Mutational analysis of a minibinder against a response regulator receiver protein

The target was a response regulator receiver protein from Cyanophyceae.

Target sequence: MNRIAIVDDNEAWCFALALRLQQLGYVVSSFTQPQNFLPQMDRFDVVLVDFSMPTPVYQGDMDGPEVISRVRQQLETPPILILISSFFAPDSLDQATELFPEADAVLSKQTESTELLAQIQQLLMRRI

Starting binder sequence: MSEEEKKKKEQEKEKKRLKAVYELFMIIAKKHGAEEKMKEVKEVFSSSTPENYKEIYEILYEMMRKFMKEQKEKEKRNQ

Modelled complex:
């Protein structure tokens, strides 16, 4: 089963991406707060997580790389973990990849949506 | 591997990470027209030595994370 989690506080972007992934046959769940995703982390084959997400002050600050690190620490067989951001341009992904080795891939939200979807599908097909 | 070789290897890893966060942050700041931030980032990076690569990395990483969060909040206000 290809279950995909999107962890991203941009509701409109999540909705649009989820619709396109669902049309391709994936089961997609969106989480605007990492605190709601983490208890359910074992239900997914793929997690796309945004770099910057607002968190309540009393819960500390949790960025995408921290979410990825926690998933790898807690799951013996982690899902495919993809870090994505509007701040990563396609020509800066080498630097971002060097910084976040726990991510299986680093993608740019600046990528045109059809190409971004193709990149996600390629990652899902290579996991096997 | 000798203790000296292990120390040099660890410093090379720290330097590589430090260079990566510096380059990424400078690219992001430049694209947002943040000239004052770029000057600040360069000054912090220029203070690095083999003894403090990890410390400077953590400072630059937190500066970058905060900057990205601030830019994201500005974009929401302008929508």
């Amino acid at each position: 089963m290809n279950r995909i989690a999107i962890v991203d506080d941009n509701e409109a972007w999540c909705f649009a991406l989820a619709l396109r992934l669902q049309q391709l046959g994936y089961v997609v769940s969106s989480f605007t707060q990492p605190q709601n995703f983490l208890p359910q982390m074992d239900r997914f084959d793929v997690v796309l997580v945004d770099f910057s997400m607002p968190t309540p002050v009393y819960q500390g600050d949790m960025d995408g790389p921290e979410v990825i690190s926690r998933v790898r620490q807690q799951l013996e067989t982690p899902p495919i973990l993809i870090l994505i951001s509007s701040f990563f341009a396609p020509d800066s992904l080498d630097q971002a990849t060097e910084l976040f080795p726990e991510a299986d891939a680093v993608l740019s939200k600046q990528t045109e949506s059809t190409e971004l979807l193709a990149q996600i599908q390629q990652l899902l097909m290579r996991r096997i | 591997m000798s203790e000296e070789e292990k120390k040099k290897k660890e410093q090379e890893k720290e330097k590589k990470r430090l260079k990566a966060v510096y380059e990424l942050f400078m690219i992001i700041a430049k694209k947002h027209g943040a000239e004052e931030k770029m000057k600040e980032v360069k000054e912090v990076f220029s203070s690095s030595t083999p003894e403090n690569y990890k410390e400077i990395y953590e400072i630059l990483y937190e500066m970058m994370r905060k900057f990205m969060k601030e830019q994201k909040e500005k974009e929401k206000r302008n929508q």

All structures and binding outcomes described here were computed predictions, not experimental measurements.

The first mutant carried E23H, which replaced a helix 1 glutamate that only grazed target Q95. Its predicted binding resembled that of the starting design, which remained the baseline. H23 made equally slight contact with Q95, so the exchange probably altered little at the interface.

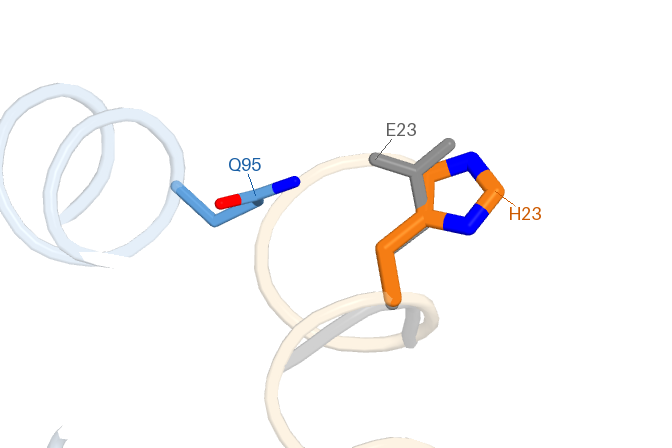
E23H beside target Q95, with the old side chain in gray, the new one in orange and the target in blue. Here and below, any dashes link polar atoms that lie close in one sampled model; the text counts only contacts that most of the models share.

E23L+Y61F changed the same glutamate together with Y61 in helix 3, which packed against target F51 and F100 and hydrogen-bonded to target D63. Following these mutations, the complex showed severely impaired predicted binding. The binder could not be placed reliably, so its contacts were unknown. Phenylalanine lacks the hydroxyl needed for the bond to D63, a plausible cause, although the effect of E23L was not separated.

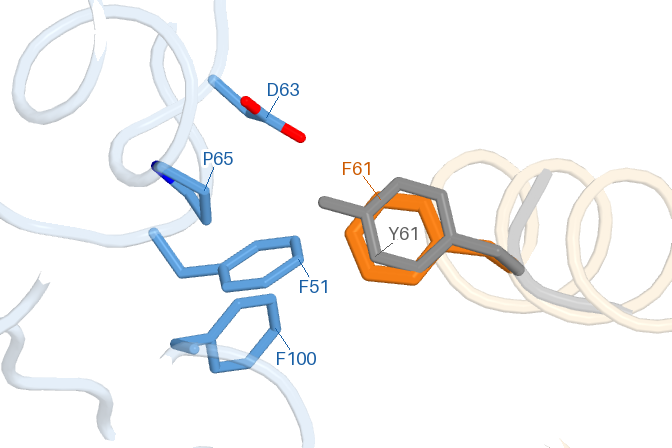
Y61F overlaid on the baseline complex, with target F51, D63, P65 and F100.

M68I replaced a helix 3 methionine that lay against target F51 and F87. When introduced into the binder, it greatly improved predicted binding, and the mutant became the baseline. I68 contacted the same phenylalanines, while binder K31 lost its salt bridge to target D91. The contacts alone did not explain the gain, but the more rigid, β-branched isoleucine may fit these rings with less loss of freedom than methionine.

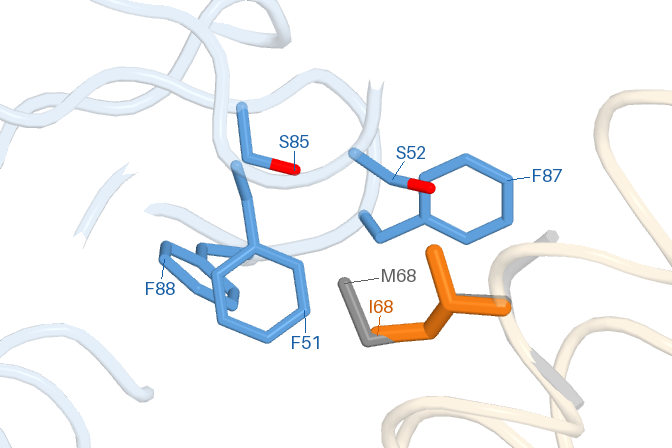
M68I among target F51, S52, F87 and F88.

R17N+R65N+K72F removed three basic side chains. R17 in helix 1 brushed target E98 and L99, and R65 in helix 3 paired with target D61. K72, further along helix 3, formed salt bridges with target D9 and D50, bonded to the S52 backbone and packed against S52 and F87. The computed verdict on binding was strongly unfavorable, and no dependable binding arrangement emerged. Loss of positive charge opposite the aspartates was a likely cause, though no single mutation could be blamed.

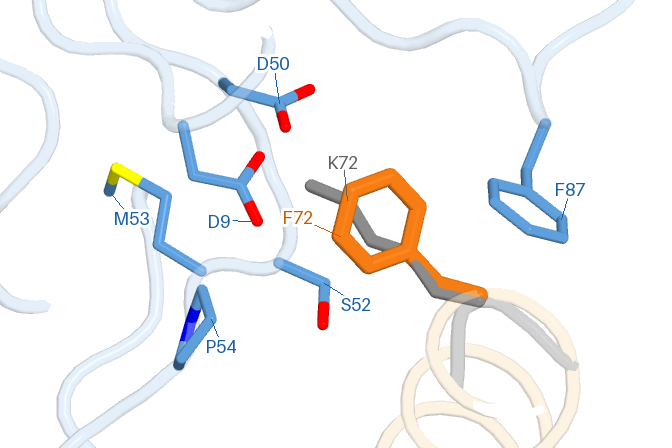
K72F overlaid on the baseline complex, with target D9, D50, S52 and F87.

E23K+I68M reversed the charge of E23, which now hydrogen-bonded to target Q95, and restored methionine where I68 met target F51 and F87. This mutant was predicted to bind more weakly than the baseline. K23 rested against Q95 without the hydrogen bond, and M68 kept both aromatic partners. Undoing the earlier gain at position 68 was probably enough to explain the decline.

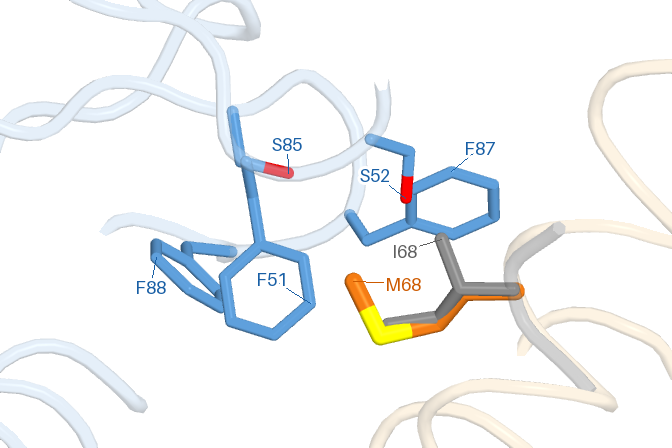
I68M among target F51, S52, F87 and F88.

Y61K replaced the tyrosine that contacted target F51, F100 and D63. With it in place, predicted binding fell. K61 stayed against F100 and bonded to the backbone of target L99, but no longer engaged F51 or D63. Binder R65 also lost its salt bridge to target D61. New packing by binder R17, I28 and M64 apparently could not make up for a ring and hydroxyl suited to neighboring aromatic and acidic partners.

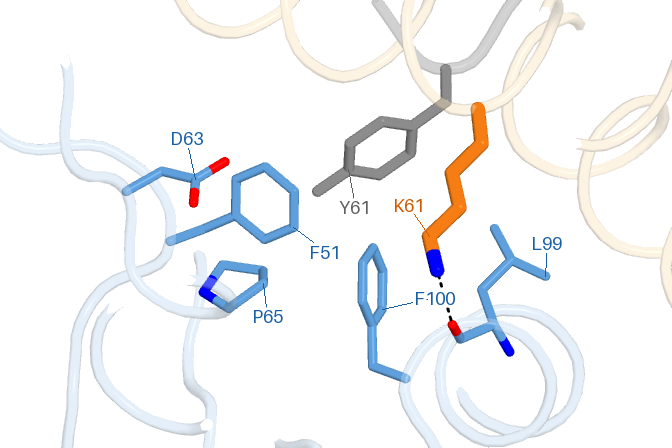
Y61K with target F51, D63, L99 and F100.

K72R+E73K+E75Y altered the end of helix 3, where K72 bridged target D9 and D50, and E73 and E75 lightly touched target P54 and F87, respectively. Predicted binding trailed far behind that of the baseline. R72 retained all of the lysine's contacts, whereas K73 and Y75 had no persistent partners. These small differences in contact did not account for so large a loss.

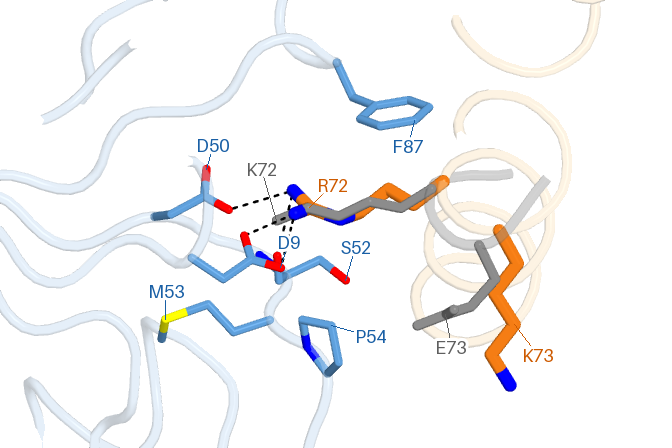
K72R and E73K with target D9, D50, S52, P54 and F87.

I27K+K76R changed I27 in helix 1, which skimmed target S92, and K76 in helix 3, which formed a salt bridge with target D9. Following these mutations, the modelled complex showed improved binding, and both were carried forward. K27 hydrogen-bonded to the backbone of target D91, while R76 made no lasting contact. Lysine may suit this polar patch better than isoleucine, but neither mutation was tested alone.

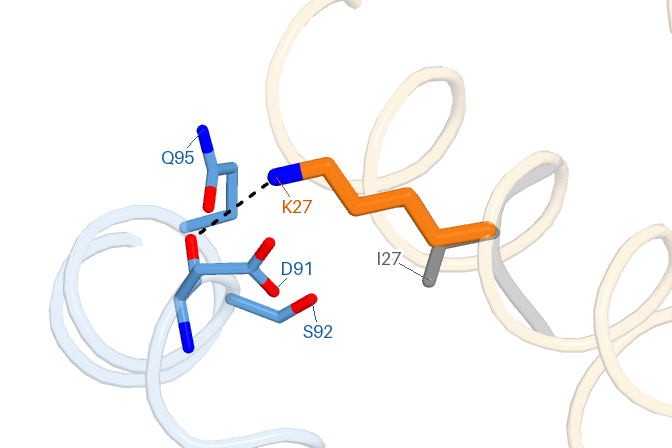
I27K with target D91, S92 and Q95.

E23L+L24F+I68M replaced E23, bonded to target Q95, its helix 1 neighbor L24, seated against target F88 and A96, and I68, against target F51 and F87. Together they sharply impaired predicted binding. L23 lost the hydrogen bond, F24 spread onto target S92, Q95 and L99, and binder K72 stopped packing against target S52 and F87. The return to methionine probably contributed, and the larger ring at position 24 may have shifted the fit despite touching more of the target.

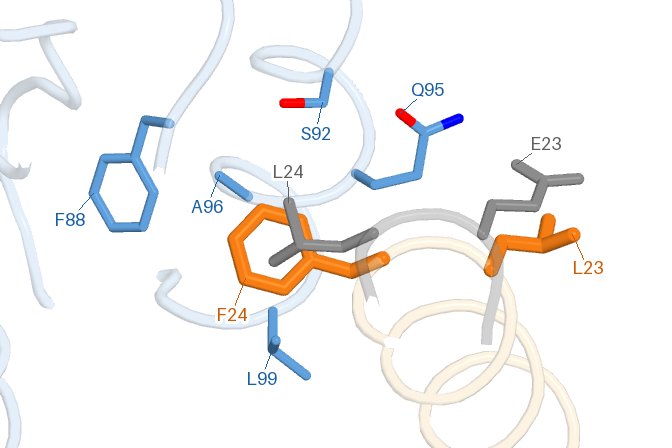
L24F and E23L with target F88, S92, Q95, A96 and L99.

Y57L+R77A changed two helix 3 residues: Y57, which leaned on target L99, and R77, which had no regular partner. The predicted effect on binding was neutral, and the baseline was kept. L57 scarcely reached L99, and binder K16 lost its salt bridge to target E98. Meanwhile, binder R17 bonded to the L99 backbone and K72 reached target P54. These shifts may have balanced, and neither original side chain appeared essential.

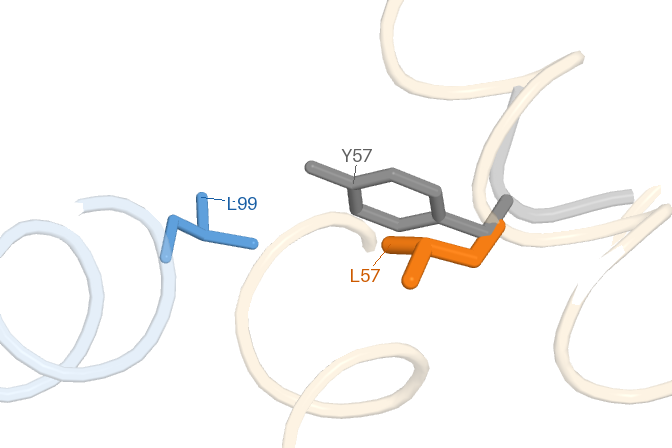
Y57L beside target L99.

A20Q+Y61K+I68F replaced A20 in helix 1, which sat against target Q95, E98 and L99, along with Y61 and I68, which shared target F51. Binding of this mutant was computed to be weaker than that of the baseline. Q20 kept only a glancing contact with E98, K61 turned to L99, and F68 additionally reached target F88. Binder K16 and E23 lost their bonds to E98 and Q95. Y61K had been harmful alone and may have sufficed here.

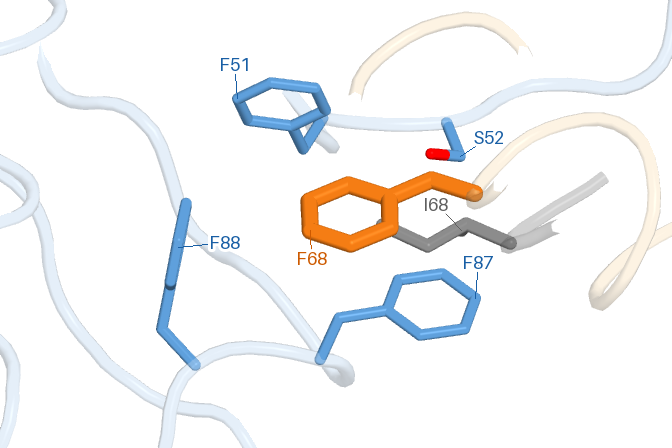
I68F with target F51, S52, F87 and F88.

I68L+K69T changed I68, on target F51 and F87, and the adjacent K69, which lay along target P54 and formed a salt bridge with target D61. With both in place, predicted binding fell steeply. L68 kept the aromatic contacts and T69 still met P54, but the salt bridge was gone. The lost charge, the different branching of leucine, or both could have been responsible.

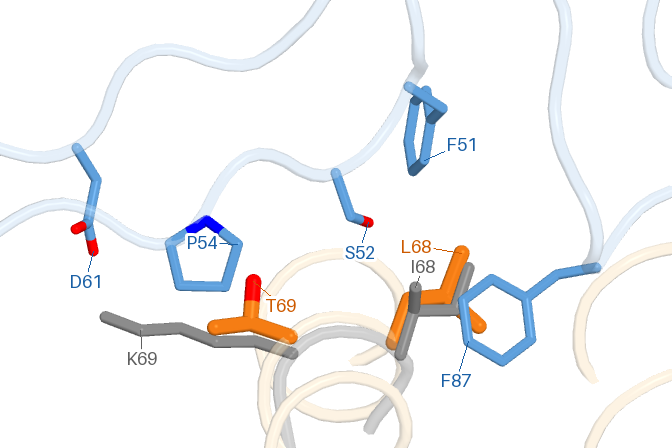
I68L and K69T with target F51, P54, D61 and F87.

K16R+K31D+Y57L altered two helix 1 lysines and the tyrosine on target L99. K16 packed and paired with target E98, and K31 at this stage hydrogen-bonded to target Q110. Predicted binding surpassed that of the baseline, and all three mutations were retained. R16 kept the salt bridge, while D31 and L57 only brushed target A89 and L99, respectively. Binder R17 again bonded to the L99 backbone, and K27 exchanged its bond to target D91 for packing against A89. The neutral Y57L+R77A mutant had lost the E98 bridge, so its preservation by arginine may have mattered, though K31D could also have contributed.

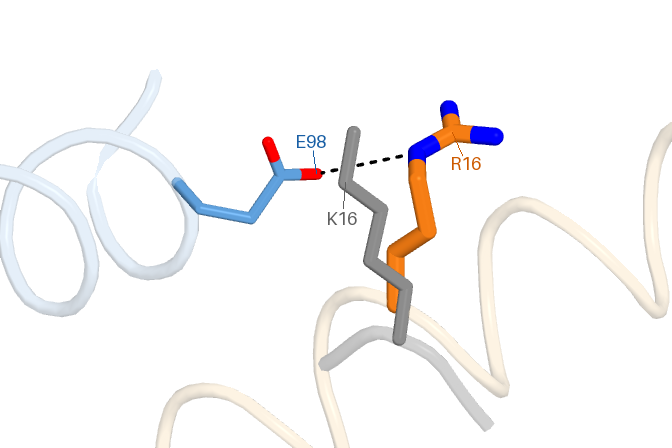
K16R beside target E98.

I68A shortened the side chain facing target F51 and F87. Following this mutation, the complex showed impaired predicted binding. A68 still touched both rings, but binder Y61 lost contact with F51, and binder R76 took the place of K69 against target P54. Alanine was probably too small to fill the space and support the surrounding packing.

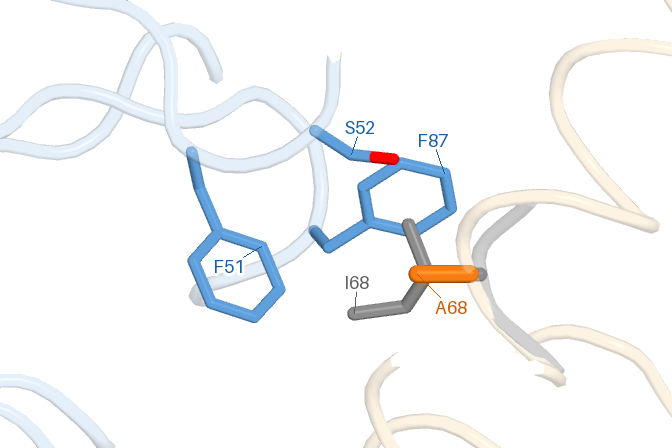
I68A with target F51, S52 and F87.

I68W enlarged the same side chain against target F51 and F87. When introduced, it greatly weakened predicted binding. W68 additionally reached target S86, but binder K27, H32 and K69 lost their packing against target A89, F87 and P54, respectively. The bulky indole probably held the surfaces apart. Taken with the alanine and methionine results, this suggested a site selective for both size and shape.

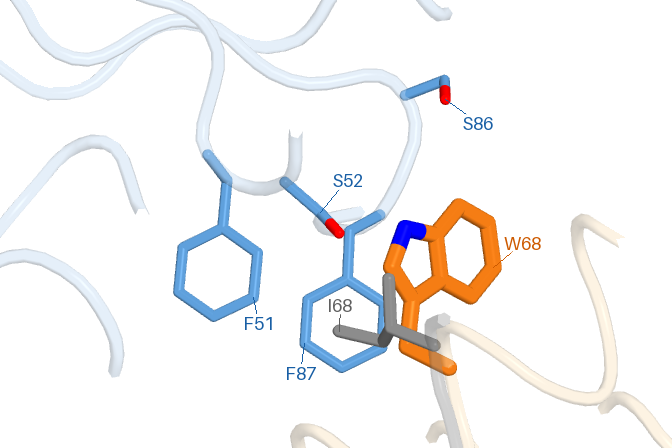
I68W with target F51, S52, S86 and F87.

H32N+Y61R+R76E replaced H32 in helix 1, which rested on target F87, Y61, which engaged target F51, F100 and D63, and R76, which in this baseline paired with target D9. The computed verdict on binding was strongly unfavorable. N32 hardly reached F87, R61 traded the tyrosine's partners for target L99, and E76 put a negative charge near D9. Lost aromatic packing and charge repulsion may both have contributed.

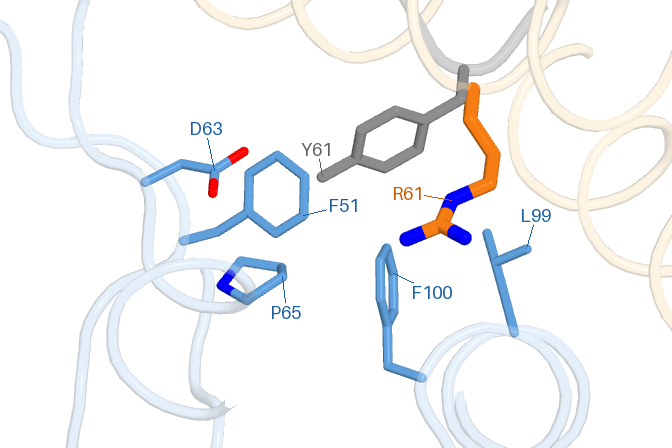
Y61R with target F51, D63, L99 and F100.

R17Y+A20V changed R17, which bonded to the backbone of target L99, and A20, which nestled against target Q95 and E98. This mutant was predicted to bind far more weakly than the baseline. Y17 lost the backbone bond. V20 kept its partners, but binder E23 lost its bond to Q95 and K27 its packing against target A89. Valine may have pushed helix 1 outward, although its effect was not separated from that of R17Y.

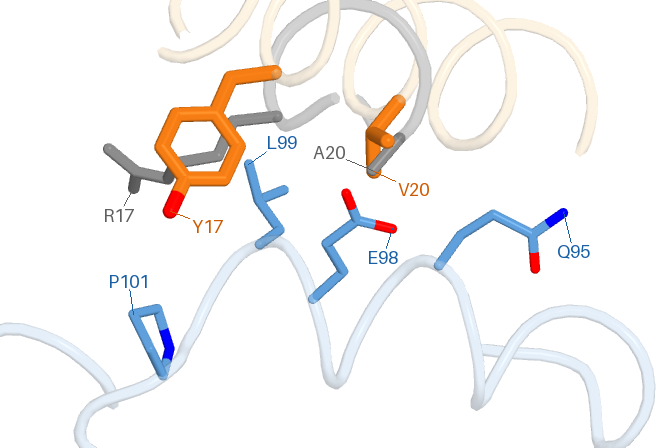
A20V and R17Y with target Q95, E98, L99 and P101.

E23K+K27I+I68M replaced E23, bonded to target Q95, and returned K27, on target A89, and I68, on target F51 and F87, to their starting identities. With these in place, predicted binding dropped sharply. The binder docked differently, with K23 on target L99, I27 on Q95 and M68 on F87 alone. The combined changes may have removed too much support for the earlier arrangement.

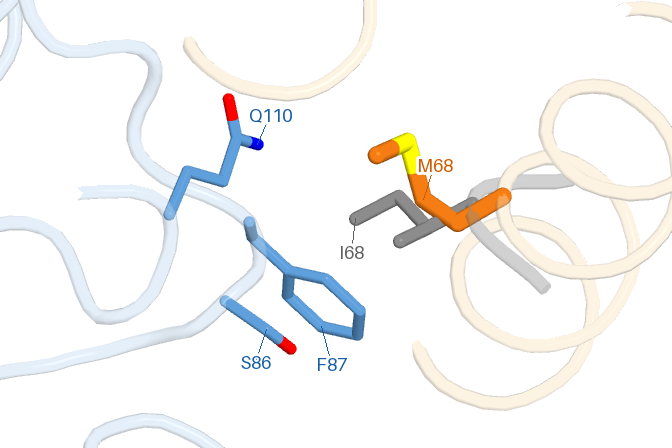
I68M with target S86, F87 and Q110, with the baseline binder overlaid on the mutant's position.

L24Y+Q71S changed L24, which packed against target F88 and A96, and Q71 in helix 3, which lay against target F87. Predicted binding fell far short of that of the baseline. The modelled complex was too uncertain for contacts to be assigned. A poor fit of aromatic rings at position 24 would agree with the earlier L24F-containing mutant, but both results involved other mutations.

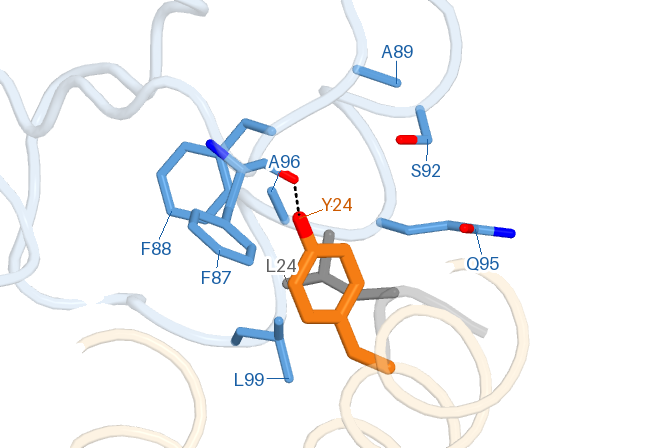
L24Y with target F87, F88, Q95, A96 and L99.

The best design was therefore K16R+I27K+K31D+Y57L+M68I+K76R. Its interface was confidently modelled, and its predicted binding was far better than that of the starting design.

Final binder sequence: MSEEEKKKKEQEKEKRRLKAVYELFMKIAKDHGAEEKMKEVKEVFSSSTPENYKEILEILYEMMRKFIKEQKEKERRNQ

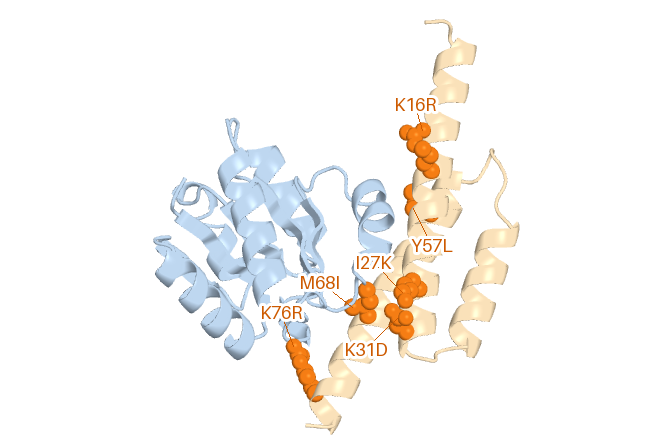
The final complex, with the target in pale blue, the binder in pale orange and side chains that differ from the start as orange spheres.

Overall, the predictions favored closely fitted packing against target F51, F87, F88 and F100, surrounded by complementary polar groups. The clearest evidence concerned two helix 3 positions. Position 68 favored isoleucine, a medium-sized, branched hydrophobic residue, over methionine, alanine and tryptophan, and combinations containing leucine or phenylalanine there also fared worse. Position 61 favored tyrosine, whose ring met target F51 and F100 while its hydroxyl could bond to target D63. Binder L24, I28, H32 and Q71 completed the packing around target F87 and F88.

The remaining preferences came from combined mutations and were less certain. On helix 3, the predictions favored keeping basic residues at 69, 72 and 76, opposite target D61, D50 and D9. On helix 1, they favored arginines at 16 and 17 for target E98 and the L99 backbone, a small residue at 20, leucine at 24 and lysine at 27. Positions 23, 57 and 77 each tolerated a substitution. Changes to avoid, as predicted, were enlarging positions 20 or 24, replacing Y61 or I68, and removing or reversing positive charge opposite the target's aspartates.